The surface that the nanobody covered on UDP-glucose dehydrogenase from Bacteroidota combined a largely hydrophobic helix with neighboring strands and loops that offered backbone groups and acidic side chains. All structures and binding effects described here were predicted by computation, not measured.

Target sequence: MNKDKIAVIGLGYVGLPLARLFATKFNVVGFDINQSRIEALSNGIDATLEVEEEVLKSVLKTSQNDENGLICSSNLDDIKDCNYYIITVPTPIDKNNRPDLTPLYKSSETVAKVLKKGDIVIYESTVYPPV

Starting nanobody: EVQLVESGGGLVQAGGSLRLFCAASGFTIGDYLTAWLRQAPGKRREWVALILRIGLTAYADSVKDRFTISRDNAKNTVSLQMNSLKPEDTAIYFCARLENNGGRLWGQGTQVTVSS

Backbone model:
């Protein structure tokens, strides 16, 4: 259905470019727990330099509505009405070459608080096998 | 020996079509999020299309409805079908494997030139 609302969980090096591209066609909420990141992104500033300011501003919305575009938020209430949740948080490697799955588990717990029957969770984070 | 190799670029007249290919070596392309980016002369590299591991796709507005990204897991490739080409599509096209920590595996790029 073209009325789908998408949450992108984690606005890092993958999440932000993904959220920006999806926002050209969908109603997207970019969710991140980092409040200062959310404030910068809402003003068009991407400290990771993955998305240029002009490009990011071209998809940013000033208010929640049903139109296509991107709202960046650290508030769970802003993603509770989404029906797709795309998890893009990092899976860093610890000093023993083992994946640190803590961001993945925490983001899954966060999404679990708002999931409804019929919602779809998509994991786009890379997970390596144990060494 | 982990690498991406782009191919299929060339010179084409406006209104024409090209298909670009991105072949992965040393890893399974379907395990990663893959994107096409392009860089026109004097411009920064821009995002063109991406494909999720589950197969969902997204496109920049400038190429929407003209370009199609797809993945062939059996051949370990991602491709970009480019239709209704315009002179402003002239660029070096890069395939990238995306990593959530900010790492990128890039190919060497393939030149697409669209004549008016």

Residues are numbered sequentially along each chain, not by an antibody scheme. Every replacement was made in the nanobody, on the best design so far, called the working design.

## Round 1: N101G + R104G

In CDR3, Asn101 grazed target Tyr13, while Arg104 hydrogen-bonded to the Tyr13 backbone and formed a salt bridge with target Glu50. Once both became glycine, the predicted interaction was undermined. No reliable pose emerged. Losing the charge pair or loosening the loop could have been responsible.

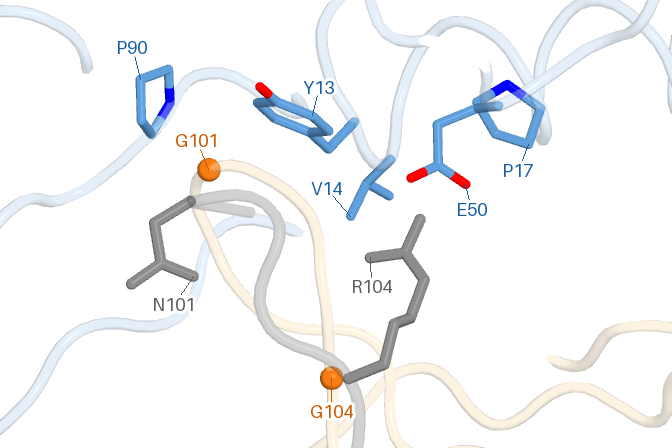
N101G + R104G overlaid on the earlier pose near target Tyr13 and Glu50, with old side chains gray, new ones orange and target residues blue. These views use one predicted model apiece and draw its polar contacts as dashes; the text goes by what most predictions agree on, which may be fewer bonds.

## Round 2: L33F + N101I

Leu33 in CDR1 rested against target Glu124, and Asn101 lay at the edge of target Tyr13. With both replacements present, the modelled hold loosened. The binder could not be placed confidently, leaving it unclear whether the bulkier ring or the loss of a polar amide mattered.

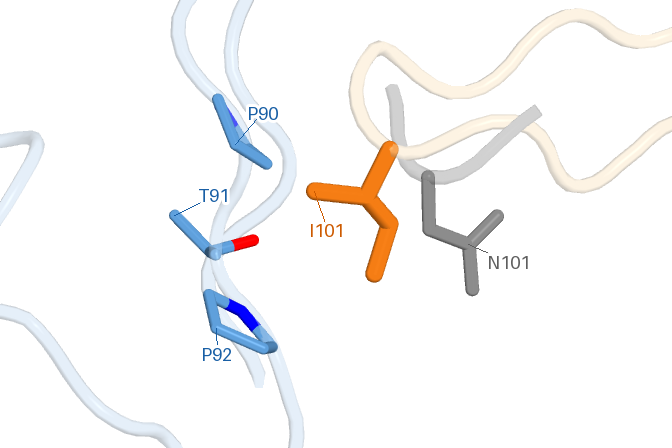
N101I overlaid on the earlier pose beside target Pro90, Thr91 and Pro92.

## Round 3: G102F

Gly102 in CDR3 only brushed target Tyr13. Introducing phenylalanine decreased predicted affinity and left no dependable pose. The loop may have needed glycine's flexibility or lacked room for a ring.

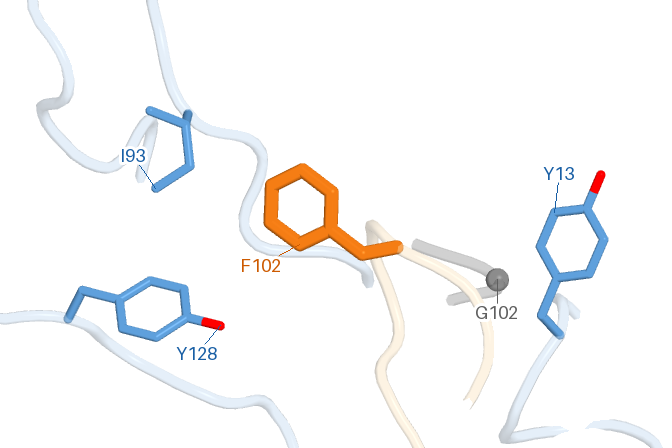
G102F overlaid on the earlier pose near target Tyr13, Ile93 and Tyr128.

## Round 4: L50F + A58L

These CDR2 residues faced the target helix, Leu50 against Leu18 and Leu21, and Ala58 against Leu21 and Phe22. Predicted affinity after the replacements was reduced, and the pose was uncertain. Both added bulk, which may have crowded an already close fit.

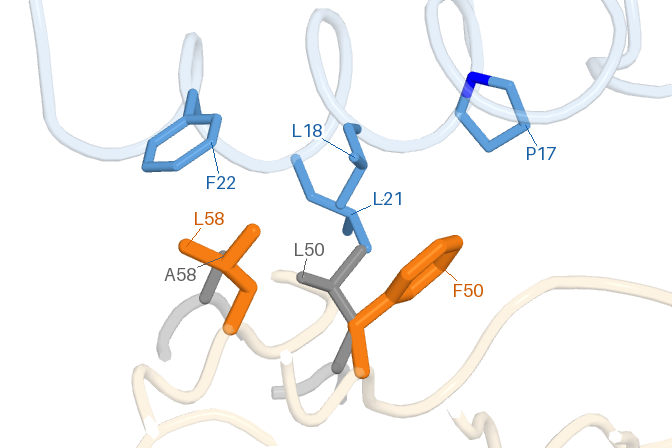
L50F + A58L with target Leu18, Leu21 and Phe22.

## Round 5: L56D

Leu56 in CDR2 lightly touched target Ile122. When aspartate was introduced, the computed verdict was impaired binding. No trustworthy pose remained, plausibly because a carboxylate is costly to strip of water beside a nonpolar patch.

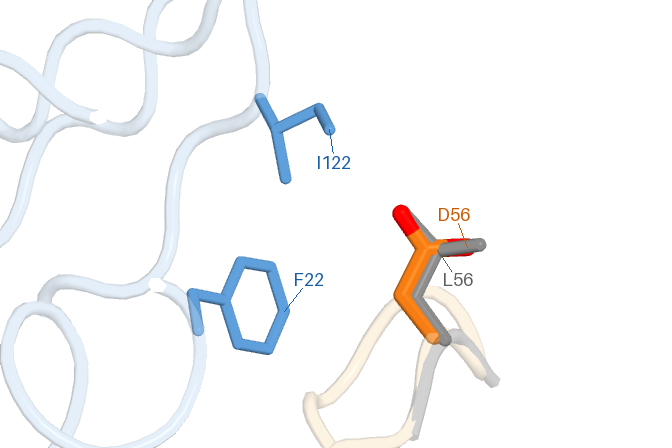
L56D overlaid on the earlier pose near target Phe22 and Ile122.

## Round 6: T57Y + A58G

In CDR2, Thr57 skimmed target Phe22, and Ala58 packed against target Leu21 and Phe22. The predicted effect on binding was favorable, and the pair entered the working design. The Tyr57 backbone hydrogen-bonded to target Lys25, while Gly58 only grazed target Leu21, Phe22 and Lys25. Removing a methyl group may have let the backbone settle against the helix, though neither replacement was tried alone.

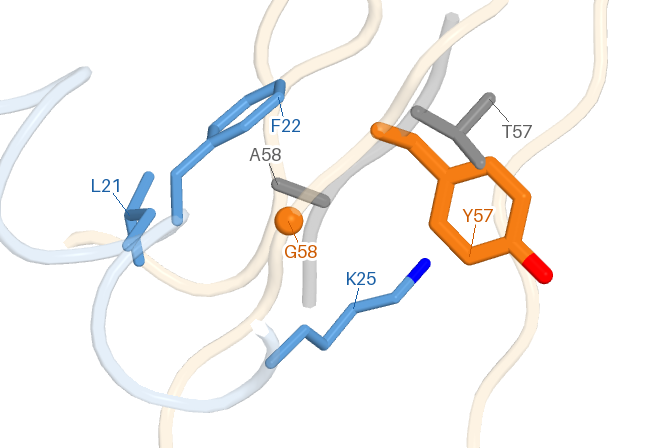
T57Y + A58G with target Leu21, Phe22 and Lys25.

## Round 7: L52W + G58S

Leu52 in CDR2 sat against target Leu18, Phe22 and Glu124, with Gly58 just reaching the helix. Once both were enlarged, the modelled interaction was severely undermined. No convincing pose was found. Tryptophan may have overfilled its site, or serine may have obstructed the approach to the helix.

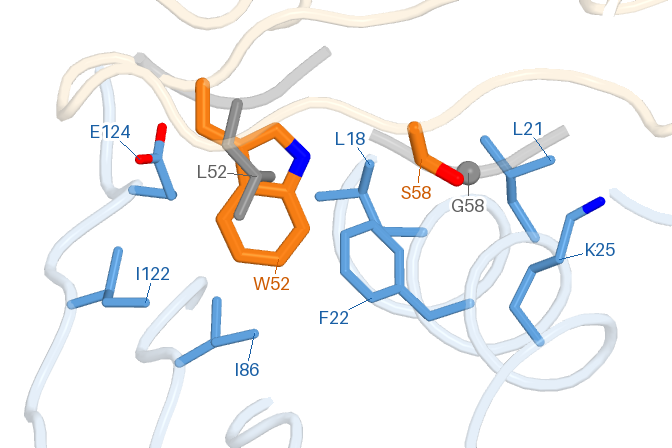
L52W + G58S with target Leu18, Phe22, Lys25 and Glu124.

## Round 8: L50G + R104A

Leu50 covered target Leu18 and Leu21, and Arg104 engaged target Tyr13 and Glu50. With both side chains cut back, the predicted hold loosened greatly. The pose became unreliable, probably because hydrophobic packing and a salt bridge were given up together.

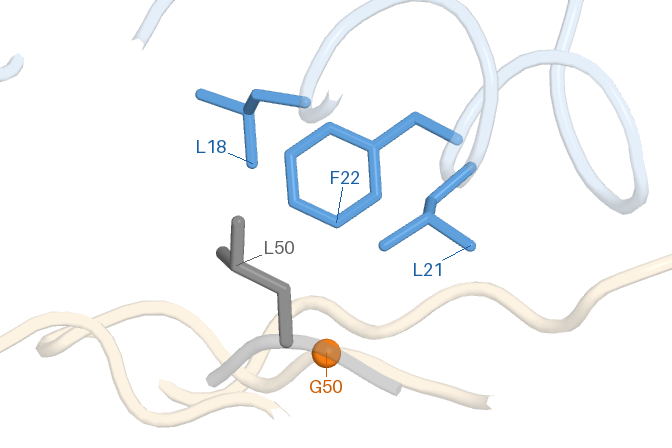
L50G with target Leu18, Leu21 and Phe22.

## Round 9: L52F + R104I

Leu52 contacted target Leu18, Phe22 and Glu124, while Arg104 paired with target Glu50. Introducing these replacements sharply decreased predicted affinity, with no settled pose. The ring may have been too large, and isoleucine could not supply arginine's charge, but the two effects were not separable.

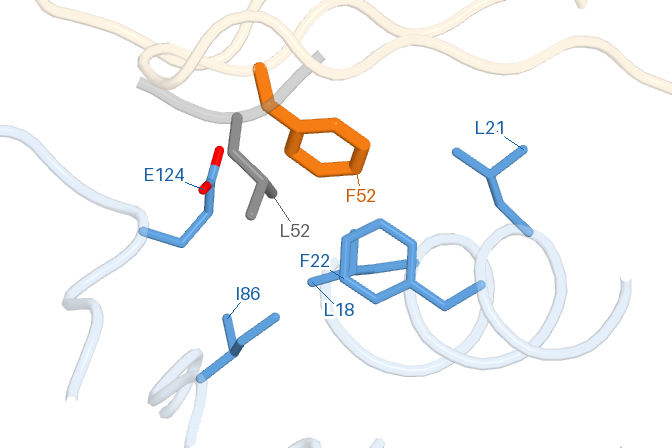
L52F with target Leu18, Phe22 and Glu124.

## Round 10: N100T

Asn100 in CDR3 hydrogen-bonded to the backbone of target Thr88 and Thr126 and packed against target Pro90 and Ser125. Predicted affinity after N100T was improved, and the replacement was kept. Thr100 packed against target Val14, Thr88 and Ser125, bonded to the backbone of target Val89 and Thr126, and made a further bond to Thr126 through its own backbone.

Its neighbors gained as well: Glu99 now lay against target Thr126 and Tyr128, and Asn101 bonded to the backbone of target Thr91. Threonine's hydroxyl and methyl group apparently suited this partly polar niche and helped seat the loop.

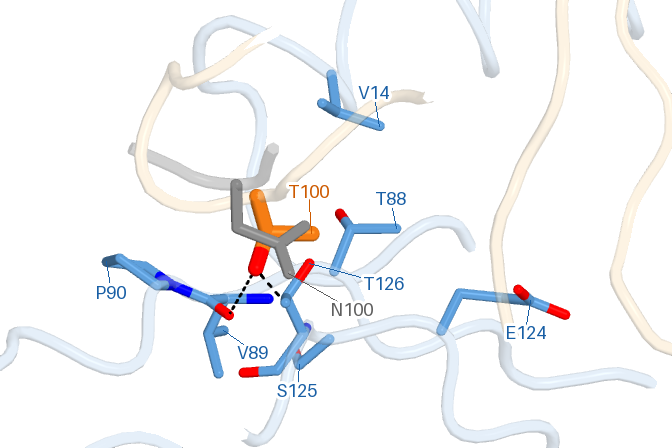
N100T with target Val14, Thr88, Val89, Ser125 and Thr126.

## Round 11: I54H + T100Y

Ile54 in CDR2 leaned on target Ile122, and Thr100 nestled among target Val14, Thr88, Val89, Ser125 and Thr126. When both were replaced, the computed verdict was severe impairment, without a credible pose. Tyrosine was probably too large for the niche, although polar histidine beside Ile122 may also have contributed.

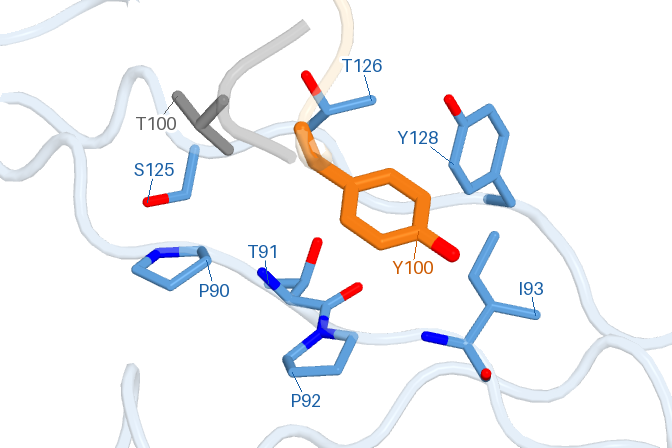
T100Y overlaid on the earlier pose near target Pro90, Thr91, Ser125 and Thr126.

## Round 12: L98R

Leu98 in CDR3 packed against target Val14. The predicted effect of arginine on binding was strongly detrimental. No pose could be assigned with confidence, and a long, charged side chain may have been poorly suited to this nonpolar contact.

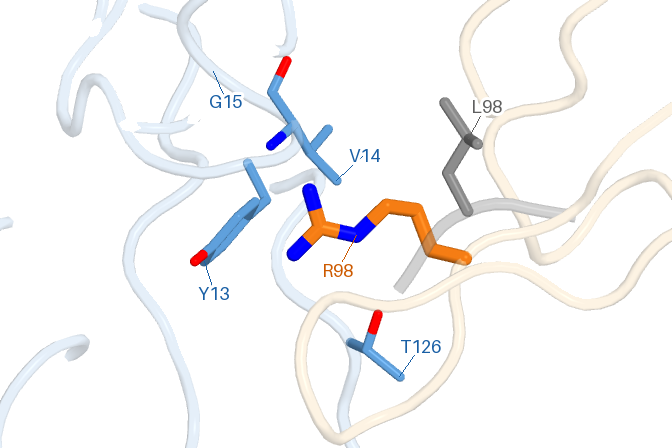
L98R overlaid on the earlier pose near target Tyr13, Val14 and Thr126.

## Round 13: Y57L + N101H

Tyr57 packed against target Lys25 and bonded to it through the backbone, while Asn101 packed against target Thr91 and bonded to its backbone. Once both were replaced, the predicted interaction was greatly weakened. Leu57 merely brushed target Phe22 and Phe26, His101 grazed target Thr91 and Ile93, and Leu98 lost target Val14. Slippage in both loops likely accounted for the decline.

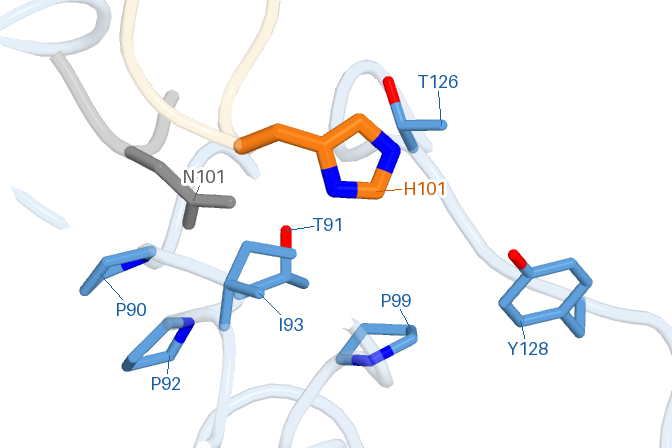
N101H with target Pro90, Thr91 and Ile93.

## Round 14: Y57F

Tyr57 still made its packing contact and backbone hydrogen bond with target Lys25. With phenylalanine present, the modelled hold stayed about the same, and the working design retained tyrosine. Phe57 only skimmed target Phe22, Lys25 and Phe26, suggesting that neither the hydroxyl nor the bond to Lys25 was essential.

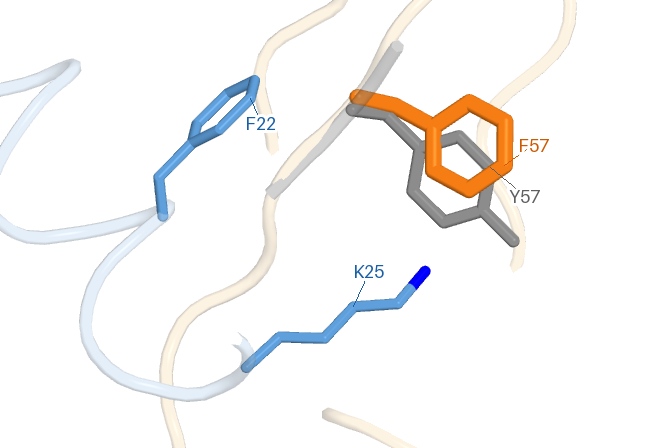
Y57F with target Phe22 and Lys25.

## Round 15: L52V + Y59T

Leu52 touched target Leu18, Phe22, Ile122 and Glu124, while Tyr59 in CDR2 used its backbone to bond to target Leu21 and Thr24. Introducing the pair increased predicted affinity, and both were carried forward. Val52 kept only Phe22 and Glu124, Thr59 preserved both backbone bonds, and Ile54 gained packing against target Tyr84. Smaller side chains may have let CDR2 seat better, but the contacts did not clearly explain the gain or show which replacement produced it.

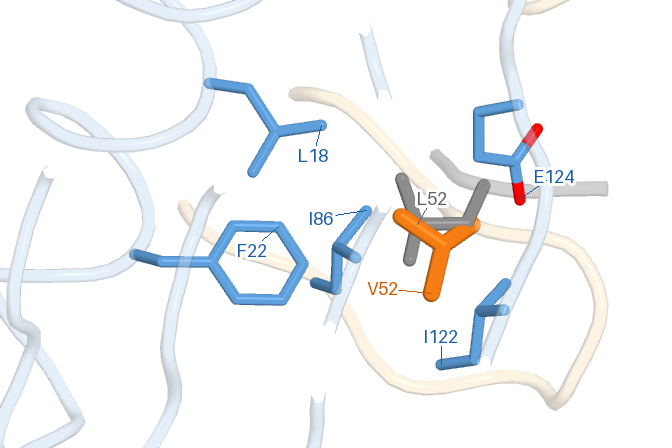
L52V with target Leu18, Phe22, Ile122 and Glu124.

## Round 16: E99Q + R104E

Glu99 in CDR3 packed against target Thr126 and Tyr128 and hydrogen-bonded to Tyr128, while Arg104 held target Tyr13 and Glu50. Predicted affinity after these replacements was reduced. Gln99 retained only Thr126, and Glu104 scarcely reached Tyr13. Thr100 traded its bond to target Val89 for one to Thr91, and Asn101 shifted from target Thr91 to Ile93. Reversing the charge near Glu50 was a plausible cause, though losing Tyr128 could also have mattered.

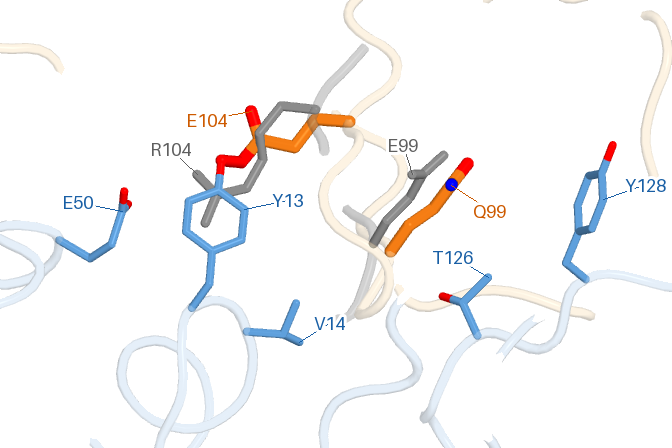
E99Q + R104E with target Tyr13, Glu50, Thr126 and Tyr128.

## Round 17: L98R + E99Q

Leu98 rested on target Val14, and Glu99 engaged target Thr126 and Tyr128. When both were replaced, the computed verdict was a large impairment. Arg98 kept Val14 and bonded to the backbone of target Glu124, but Gln99 made no stable contact. Framework residues Arg44 and Trp47 found new hydrogen bonds, whereas Arg53 lost its salt bridge to target Glu124 and Thr59 its bond to target Leu21. Together with round 12, this suggested that arginine at 98 disturbed the wider fit.

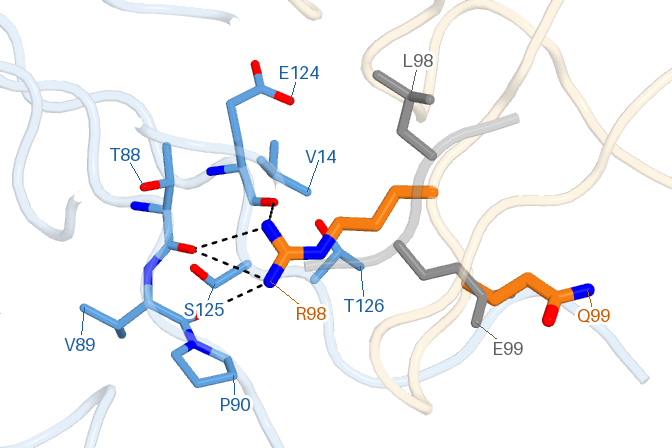
L98R + E99Q with target Val14, Glu124 and Thr126.

## The resulting design

The best design came from round 15 and carried L52V + T57Y + A58G + Y59T + N100T. It was predicted to bind far better than the starting nanobody, with moderate confidence in the modelled interface.

Final sequence: EVQLVESGGGLVQAGGSLRLFCAASGFTIGDYLTAWLRQAPGKRREWVALIVRIGLYGTADSVKDRFTISRDNAKNTVSLQMNSLKPEDTAIYFCARLETNGGRLWGQGTQVTVSS

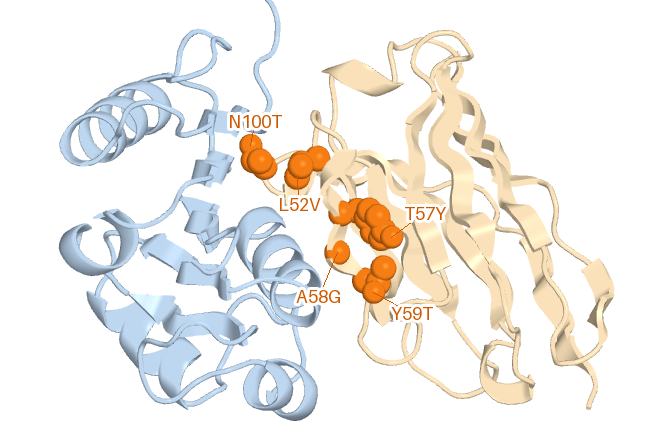
The final complex, with the target pale blue, the binder pale orange and side chains that differ from the start as orange spheres.

## What the target asked of a binder

Over the target helix and adjacent strands, the predictions favored a close hydrophobic cover. Binder Trp47 and Leu50 lay against target Pro17, Leu18 and Leu21, while Val52, Ile54 and Leu56 covered target Phe22, Tyr84 and Ile122. Compact residues at 52, 58 and 59 accompanied the gains, with 59 bonding through its backbone, and either tyrosine or phenylalanine served at 57.

Against the target loops, the predictions favored leucine at binder position 98, glycine at 102 and, most clearly, a small, branched hydrogen-bonding threonine at 100. Glu99 and Asn101 supplied polar contacts to target Tyr128 and Thr91. Arg53 and Arg104 paired with target Glu124 and Glu50, and every variant lacking Arg104 fared worse, although each carried a second replacement.

The clearest things to avoid were aspartate at 56, arginine at 98 and phenylalanine at 102, each predicted to weaken binding on its own. Aromatic bulk at 33, 50, 52 or 100 also appeared unfavorable, but only on the evidence of paired replacements.